A leucine-rich helical surface bordered by charged side chains poses a chemical problem: a binder has to displace water from the oily parts without leaving polar groups stranded. Here that surface belongs to a histidine kinase from Burkholderiaceae, and the binder is a 74-residue minibinder with two main helices. All structures and binding effects are computed, not measured.

Target sequence, possibly a single domain: MTPLLKPFSDSRDLPSLTNLFGETVRSLGFPCYAISRISRTRSRPRPRVDVETICTHYPNNWVQHYLQHDYGSVDPVHRVAFTHCVPYRWSDITVLNRAERRVLGEASDAGLSNGLSIPIHEPAGDVLLVNLSGPRSRACTILDVRLANLISVLFHQELERLRHVPDRGPALHLTPRQRECLHWVAEGKTSWEISVILGISHHTVAYHIAEAMKTLNVHSRTKAAVDASVYGLIQQ

Starting binder: DDDDDDDDDDDDEERRELMKELIRLLLRRFRRFIRRPRRRKDKNSEKSRYIRFRIRFYNSQADAFRRQLRLLER

Modelled complex:
């Protein structure tokens, strides 16, 4: 068995699995990635795309911008994912409206060049969508695409294996106060608002968020809240 | 350069071998989902319907991977 495949099977928690995935796709020439489970709702007056983020490794400015503008239901990469069963390049997406062109153009300006999406359709109709992108030192070949696809399917199988494990691993332990603070960060609250909600000083709130960020190894309170939600450390 | 040509061929062969190993691994994992579940009570339950749907889904993926593996071995 190649050295790469053995560590995937040995992953015991989501952070270890996503870190390994990230190292692997970077070795294939994709420095940026995001993995989401998406579904379409029958929401009125318009269908919406529900996005469950599994992990992201994108420029922080882009992640914030994307969330601020609620791009999840506008993103043409999501639209194509529901109808395609094979990898597709973002540059090959056709019939783009103005809003869709804006999303792709802004992603490119943010450094998400050479975009490649790998949709993995699940039995219940959801799609696990793997997005790979970023500057490359060499052209992406068909072998790179095929290998990225197989690695993405392996990731999906390991993700499903971990669904039976409630333990998040010792490295991702957050204190109750850290979880409470990140819960309200996920709800869009400032440290002052959180301080009022929890009845503690805003300096204490900032301390708990900073310590949670260290534990999660992130440099943004928003990413800390997203990662904590993805890892099941807080309820959303 | 001759080094560039040699490196590209070695990289392609390494990737093909990795793809074969990945496919074999995935097929072994699919066997767990392809095995028949207990099939009794609750045939029409939401859980039983989901399990049957998963089995058909993973069988279809396994067939596609078996085809890819045959092409890579020849």
């Amino acid at each position: 068995m190649t050295p790469l495949l053995k560590p995937f099977s040995d992953s015991r928690d989501l952070p270890s699995l996503t870190n390994l995935f990230g190292e692997t796709v970077r070795s294939l020439g994709f420095p940026c990635y995001a993995i989401s489970r998406i579904s379409r709702t029958r929401s009125r007056p318009r269908p919406r795309v529900d996005v469950e983020t599994i992990c992201t490794h994108y420029p922080n400015n882009w992640v914030q911008h994307y969330l601020q503008h609620d791009y999840g239901s506008v993103d043409p990469v999501h639209r194509v994912a529901f109808t395609h069963c094979v990898p597709y390049r973002w540059s090959d997406i056709t019939v783009l409206n103005r809003a869709e062109r804006r999303v792709l153009g802004e992603a490119s300006d943010a450094g998400l060049s050479n975009g490649l999406s790998i949709p993995i359709h699940e039995p219940a109709g959801d799609v696990l969508l793997v997005n790979l992108s970023g500057p490359r030192s060499r052209a992406c070949t068909i072998l790179d695409v095929r290998l990225a696809n197989l690695i993405s399917v392996l990731f999906h199988q390991e993700l499903e294996r971990l669904r039976h494990v409630p333990d998040r691993g010792p490295a991702l332990h957050l204190t109750p106060r850290q979880r409470e603070c990140l819960h309200w960060v996920a709800e869009g609250k400032t440290s002052w608002e959180i301080s009022v909600i929890l009845g503690i000083s805003h300096h204490t709130v900032a301390y708990h968020i900073a310590e949670a960020m260290k534990t999660l190894n992130v440099h943004s309170r928003t990413k800390a809240a997203v990662d904590a939600s993805v890892y099941g450390l807080i309820q959303q | 350069d001759d080094d560039d040509d040699d490196d590209d061929d070695d990289d392609d062969e390494e990737r093909r071998e990795l793809m074969k190993e990945l496919i074999r691994l995935l097929l072994r994992r699919f066997r767990r989902f392809i095995r028949r579940p207990r099939r009794r009570k609750d045939k029409n339950s939401e859980k039983s319907r989901y399990i049957r749907f998963r089995i058909r889904f993973y069988n279809s993926q396994a067939d596609a991977f078996r085809r890819q593996l045959r092409l890579l071995e020849r």

Every change is to the binder, and each variant is built from the current lead and compared with it. The starting binder is the first lead.

Q: L18, in the first helix, rests against target L5 and L147. Is the L18E variant predicted to bind more tightly?

A: No, predicted binding is weaker, and the binder cannot be placed reliably. Putting a carboxylate beside two leucines probably costs nonpolar contact that this design does not make up elsewhere.

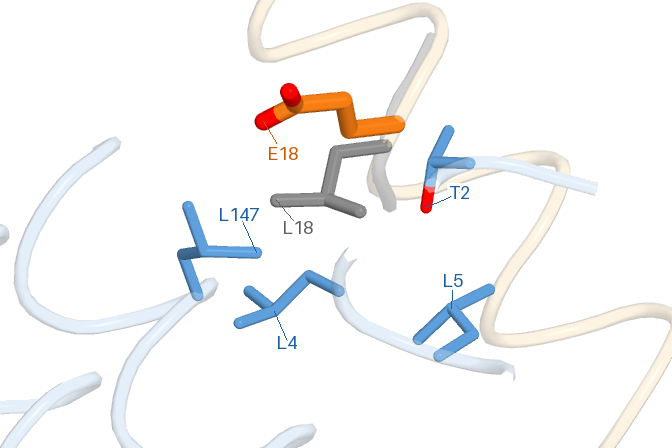
L18E laid onto the earlier pose near target T2, L4, L5 and L147, with the old side chain gray, the new one orange and target residues blue. In every panel, a dashed line is a polar contact in that particular model; some don't hold up in repeat predictions, and the text doesn't count them.

Q: I23, in the first helix, touches target L150, while R54, in the second, lies against target P123. Does predicted binding go down with I23Q and R54N?

A: Yes, it goes down, and no dependable pose emerges. An amide may cover leucine or proline less well than isoleucine or arginine's long stem does, but either change could be responsible.

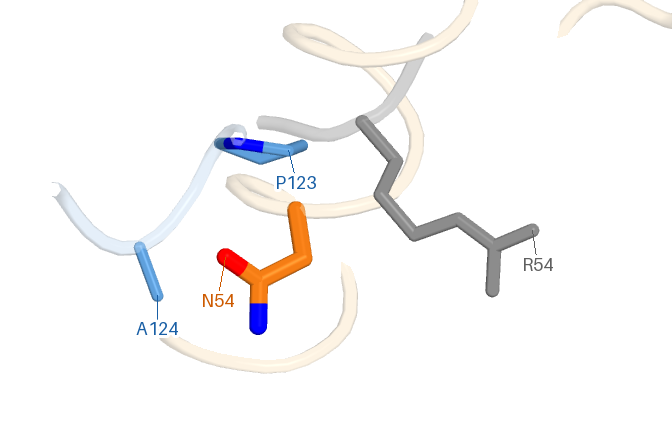
R54N laid onto the earlier pose, with target P123 and A124.

Q: In the first helix, F30 grazes target V153 and Q157, and F33 grazes the same glutamine. Is F30L with F33G a predicted gain, loss or neutral?

A: A loss, with the binder's position left uncertain. Such light contacts explain little. Two rings disappear, and glycine tends to loosen a helix, so the binder's own structure may suffer.

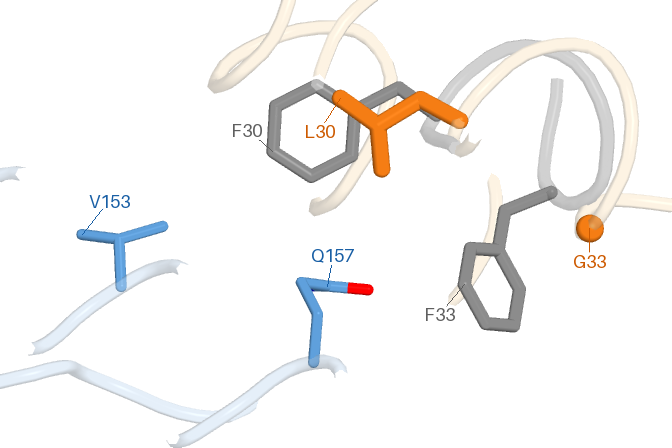
F30L and F33G laid onto the earlier pose, with target V153 and Q157.

Q: E21, in the first helix, just reaches target T2 and L5, while R40, in the loop, has no lasting target contact. Should E21D with R40L bind more tightly?

A: Yes, far more tightly in the prediction, and this variant becomes the current lead. D21 sits against target T2 and hydrogen-bonds to it, while L40 makes no lasting contact. Binder L22 also gains target I151, and binder K47 gains target S229. The shorter acid may hold its carboxylate at a better distance from the threonine, although a contribution from R40L cannot be excluded.

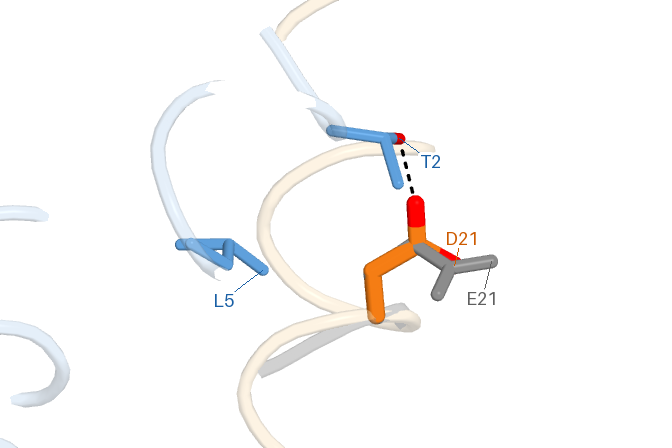
E21D with target T2 and L5, the old binder laid onto the new pose.

Q: R15, in the first helix, forms a salt bridge with target D144, hydrogen-bonds to T141, touches L143 and L147, and sits near the like-charged R138. Binder L22 nestles among target L5, L150 and I151. Does predicted binding fall with R15L and L22F?

A: Yes, steeply, and no trustworthy pose is found. Leucine cannot keep the salt bridge, and phenylalanine may be too bulky for the space at position 22.

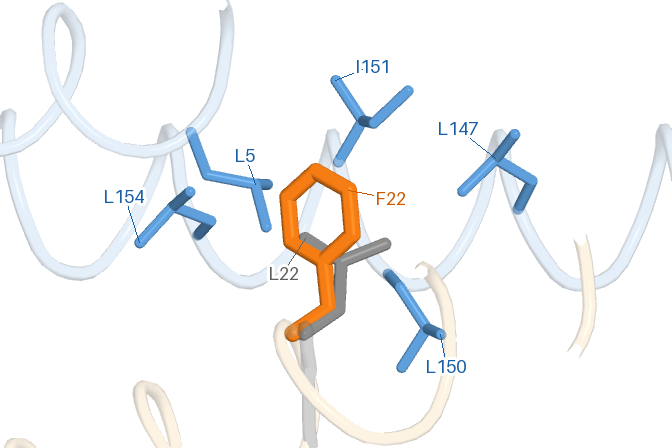
L22F with target L5, L147, L150, I151 and L154.

Q: F30 now rests on target Q157, and D42, in the loop, lies near the like-charged target E187. Is F30L with D42N a predicted gain, loss or neutral?

A: A large loss, with no reliable placement. Neutralizing D42 ought to ease repulsion, so charge alone does not account for this. The missing ring may matter, as may an effect on the loop's shape.

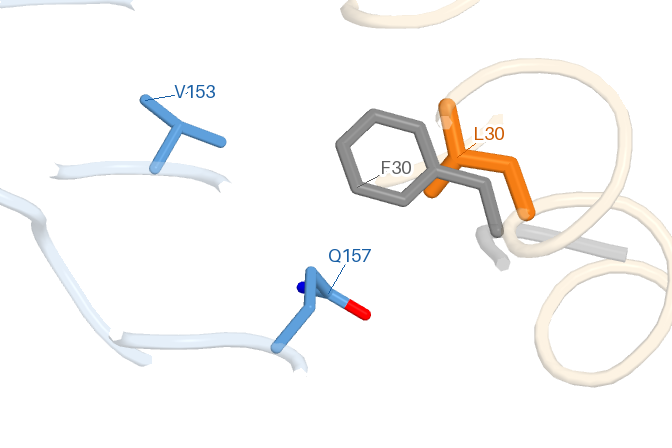
F30L laid onto the earlier pose, with target V153 and Q157.

Q: F30 meets target Q157, and F53, in the second helix, meets target P123. Is F30W with F53D expected to bind more tightly?

A: No, predicted binding is weaker. W30 covers target V153 as well as Q157, and binder Y58 gains a hydrogen bond to that glutamine, but D53 only skims the proline. Binder L22 loses target I151, and binder E46 loses a backbone hydrogen bond to target A186. Trading a ring for a charge beside proline is a plausible cost.

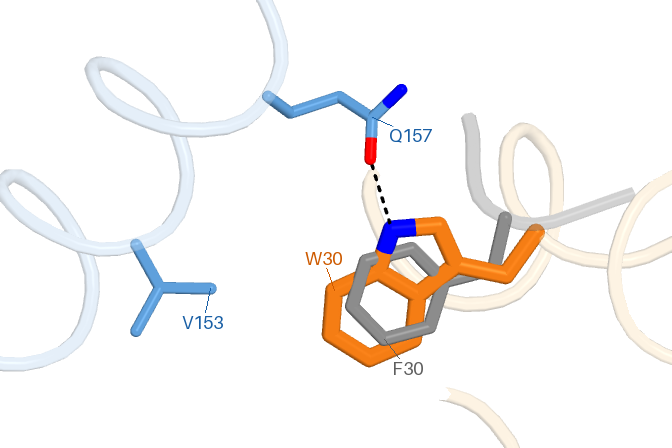
F30W with target V153 and Q157.

Q: R15 pairs with target D144 and reaches T141, L143 and L147, while F53 touches target P123. Does predicted binding drop with R15V and F53Y?

A: Yes, it drops. Y53 keeps the proline contact, but V15 loses the salt bridge and hydrogen bond and hardly reaches the leucines. Binder L22 and F33 also let go of target I151 and Q157, respectively. The short, uncharged valine is the likelier cause.

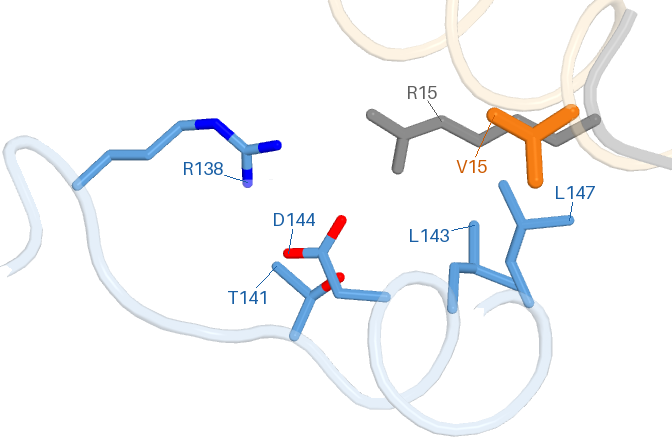
R15V with target R138, T141, L143, D144 and L147.

Q: L26, midway along the first helix, lies against target V153 and L154, and F30 against target Q157. Is L26P with F30S a predicted gain, loss or neutral?

A: A large loss, and the pose is unresolved. Proline lacks the backbone NH that a helix needs, so it probably distorts the binding face, while serine offers little nonpolar surface.

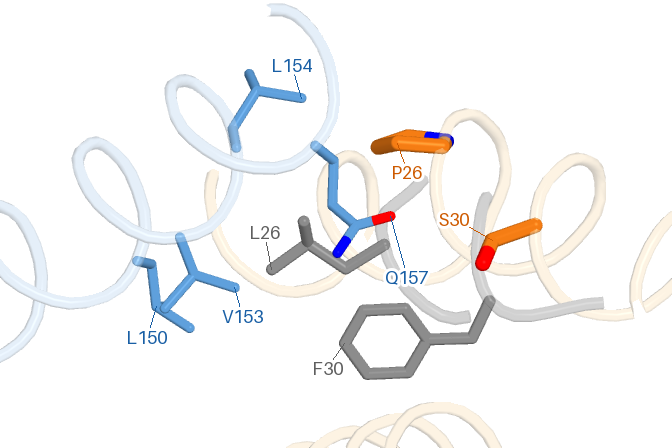
L26P and F30S laid onto the earlier pose, with target L150, V153, L154 and Q157.

Q: L22 is surrounded by target L5, L150 and I151. Is the L22K variant predicted to bind more tightly?

A: No, predicted binding is far weaker, with no convincing pose. This change stands alone, and the likely reason is the cost of burying a charge among hydrocarbon side chains.

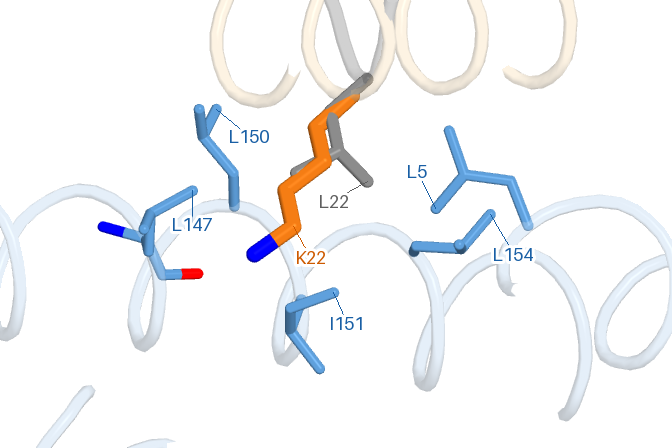
L22K laid onto the earlier pose, with target L5, L147, L150, I151 and L154.

Q: F65, in the second helix, touches target L150 and V153. Does predicted binding go down with F65Y?

A: No, it goes up, and F65Y joins the current lead. Y65 keeps only target L150. Binder D42 no longer sits near target E187, and binder E46 loses its hold on target A186. The added hydroxyl may suit a partly exposed spot, but the contacts give no clear explanation.

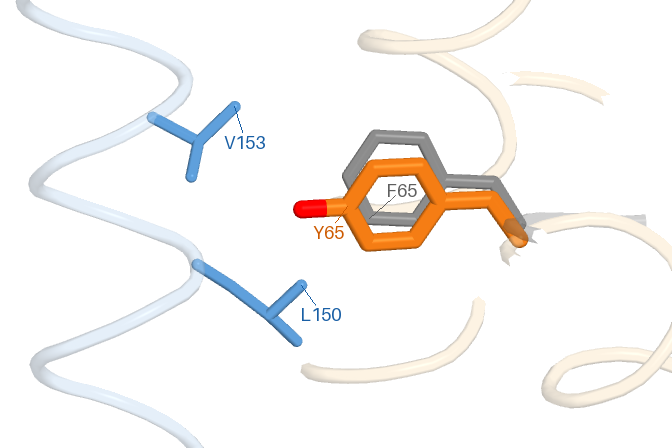
F65Y with target L150 and V153.

Q: L25, in the first helix, leans on target L154, and F30 on target Q157. Is L25I with F30L a predicted gain, loss or neutral?

A: A loss. I25 contacts target L5 instead, L30 only brushes the glutamine, and binder D21 loses a hydrogen bond to target T2. Isoleucine's branch near the backbone may alter the fit, and leucine seems to reach less far than the ring.

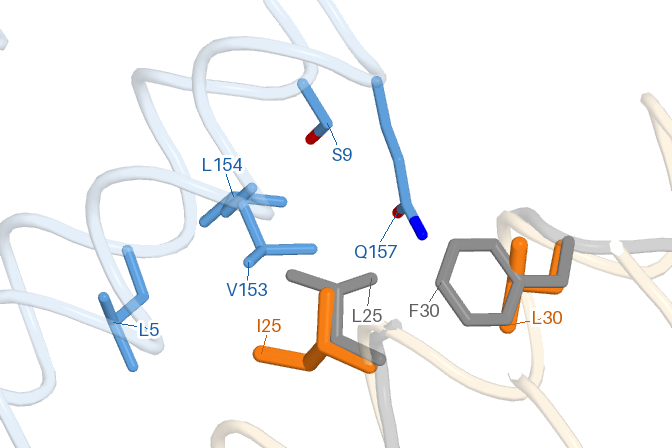
L25I and F30L with target L5, S9, V153, L154 and Q157.

Q: R15 bridges to target D144 and touches L143 and L147, with R138 nearby. Binder L22 now contacts target L5, L150, I151 and L154. Should R15K with L22V bind more tightly?

A: Yes, predicted binding is tighter, and both changes enter the current lead. K15 keeps the salt bridge and both leucines without the close approach to target R138. V22 keeps all its neighbors except target I151. Binder D21 gains target L5, while binder R29 loses a hydrogen bond to target S9. Less repulsion or an easier fit could explain the gain, since the two changes are not separated.

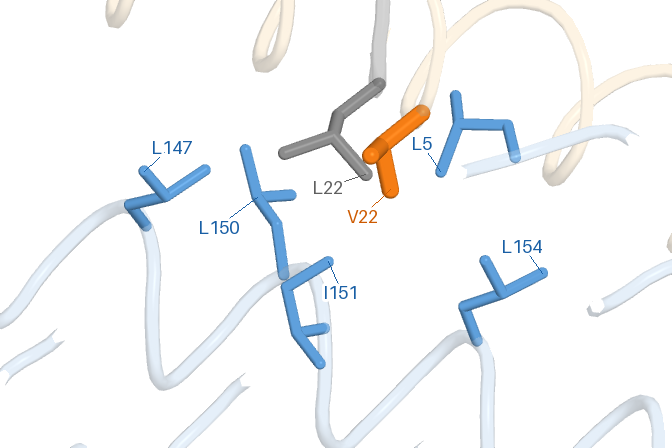
L22V with target L5, L147, L150, I151 and L154.

Q: F33 lightly touches target Q157, and R54 lies along target P123. Does predicted binding decline with F33A and R54N?

A: Yes, sharply. A33 has no lasting target contact, and although N54 still touches the proline, binder Y58 no longer does. These modest differences hardly explain so large a drop, so the long side chains may also support the binder's shape.

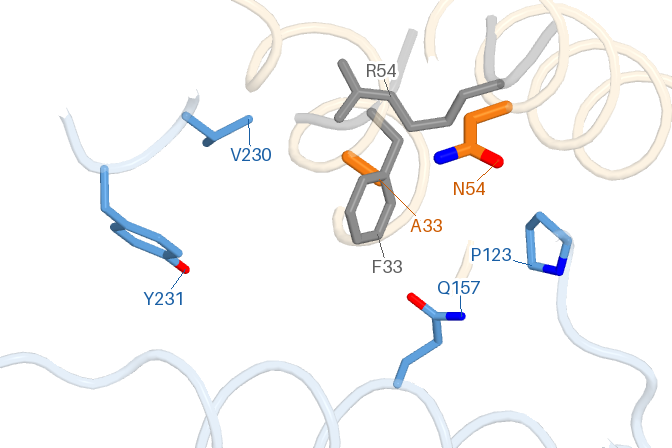
R54N and F33A with target P123, Q157, V230 and Y231.

Q: L18 now contacts target T2, L4, L5 and L147, and L25 contacts target S9 and L154. Is L18E with L25Y a predicted gain, loss or neutral?

A: Neutral, so the current lead stays. E18 retains only target L4, and binder D21 loses its hydrogen bonds to target T2 and its contact with M1. Y25 keeps the old neighbors, adds target L5 and hydrogen-bonds to target E158. Since L18E alone weakens predicted binding in the starting design, tyrosine may be compensating, though the background differs too.

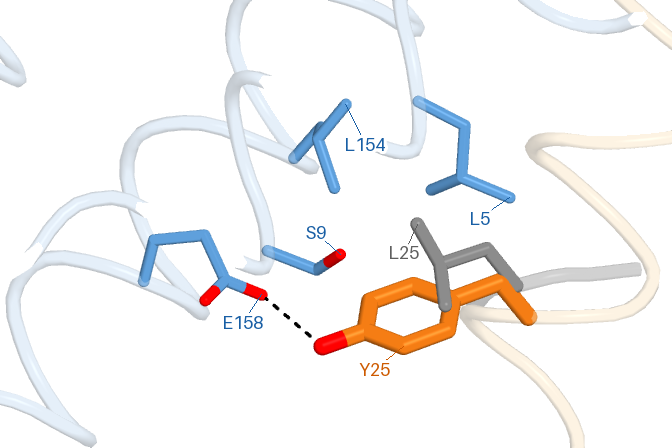
L25Y with target L5, S9, L154 and E158.

Q: R28, in the first helix, grazes target M1, while F57, in the second, covers target H121, E122 and P123. Is R28D with F57M expected to bind more tightly?

A: No, predicted binding is weaker. Neither new residue holds a target contact, and the binder shifts. Its Y50 and Y58 leave target V226 and P123 and hydrogen-bond to target E160 and Q157, respectively, while its R54 pairs with that glutamate. These polar links apparently do not replace a flat ring seated on the target's surface.

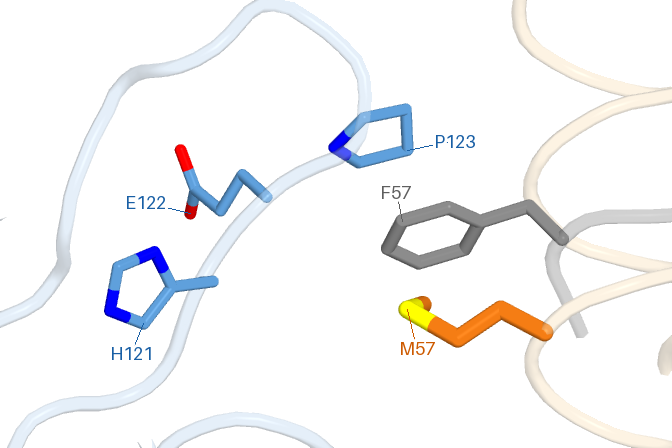
F57M with target H121, E122 and P123.

Q: R32, in the first helix, has only glancing contact with target Q157, E160 and R161, and R54 rests on target P123. Does predicted binding go down with R32L and R54M?

A: Yes, it goes down. L32 makes no lasting contact. M54 keeps the proline, but binder F57 and Y58 lose it, and binder R29 loses target Q157, although D21 gains contact with target T2. The arginines may help position their neighbors.

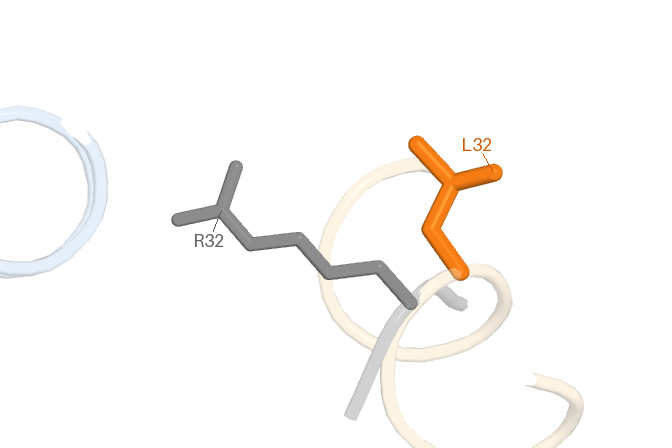
R32L with the old binder laid onto the new pose and no target residue close enough to draw.

The best design overall is the R15K and L22V variant, which also carries E21D, R40L and F65Y. It is predicted to bind far better than the start, with a confidently modelled interface.

Final binder: DDDDDDDDDDDDEEKRELMKDVIRLLLRRFRRFIRRPRRLKDKNSEKSRYIRFRIRFYNSQADAYRRQLRLLER

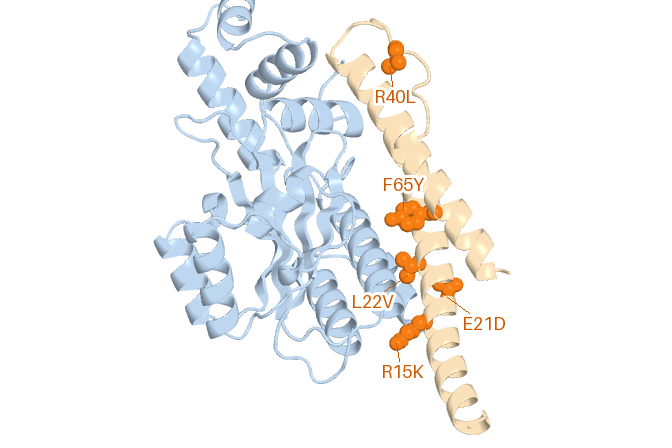
The final complex, with the target pale blue, the binder pale orange and side chains that differ from the start as orange spheres.

For this target, the predictions favor an unbroken first helix whose nonpolar face, binder L18, M19, V22, I23, L25 and L26, covers target L5, L147, L150, V153 and L154. Position 22 suits a modest aliphatic side chain. Around that face, the favored design has lysine at 15 for target D144, aspartate at 21 for target T2, and arginine at 29 for target E158. Its second helix gathers Y50, F53, R54, F57 and Y58 around target P123, and does better with tyrosine than phenylalanine at 65, beside target L150.

The predictions argue most clearly against a buried charge at binder position 22, and warn against an uncompensated one at 18. They also disfavor proline in the first helix, losing the positive charge at 15, and replacing F30, F33, R54 or F57, though that evidence comes entirely from paired changes.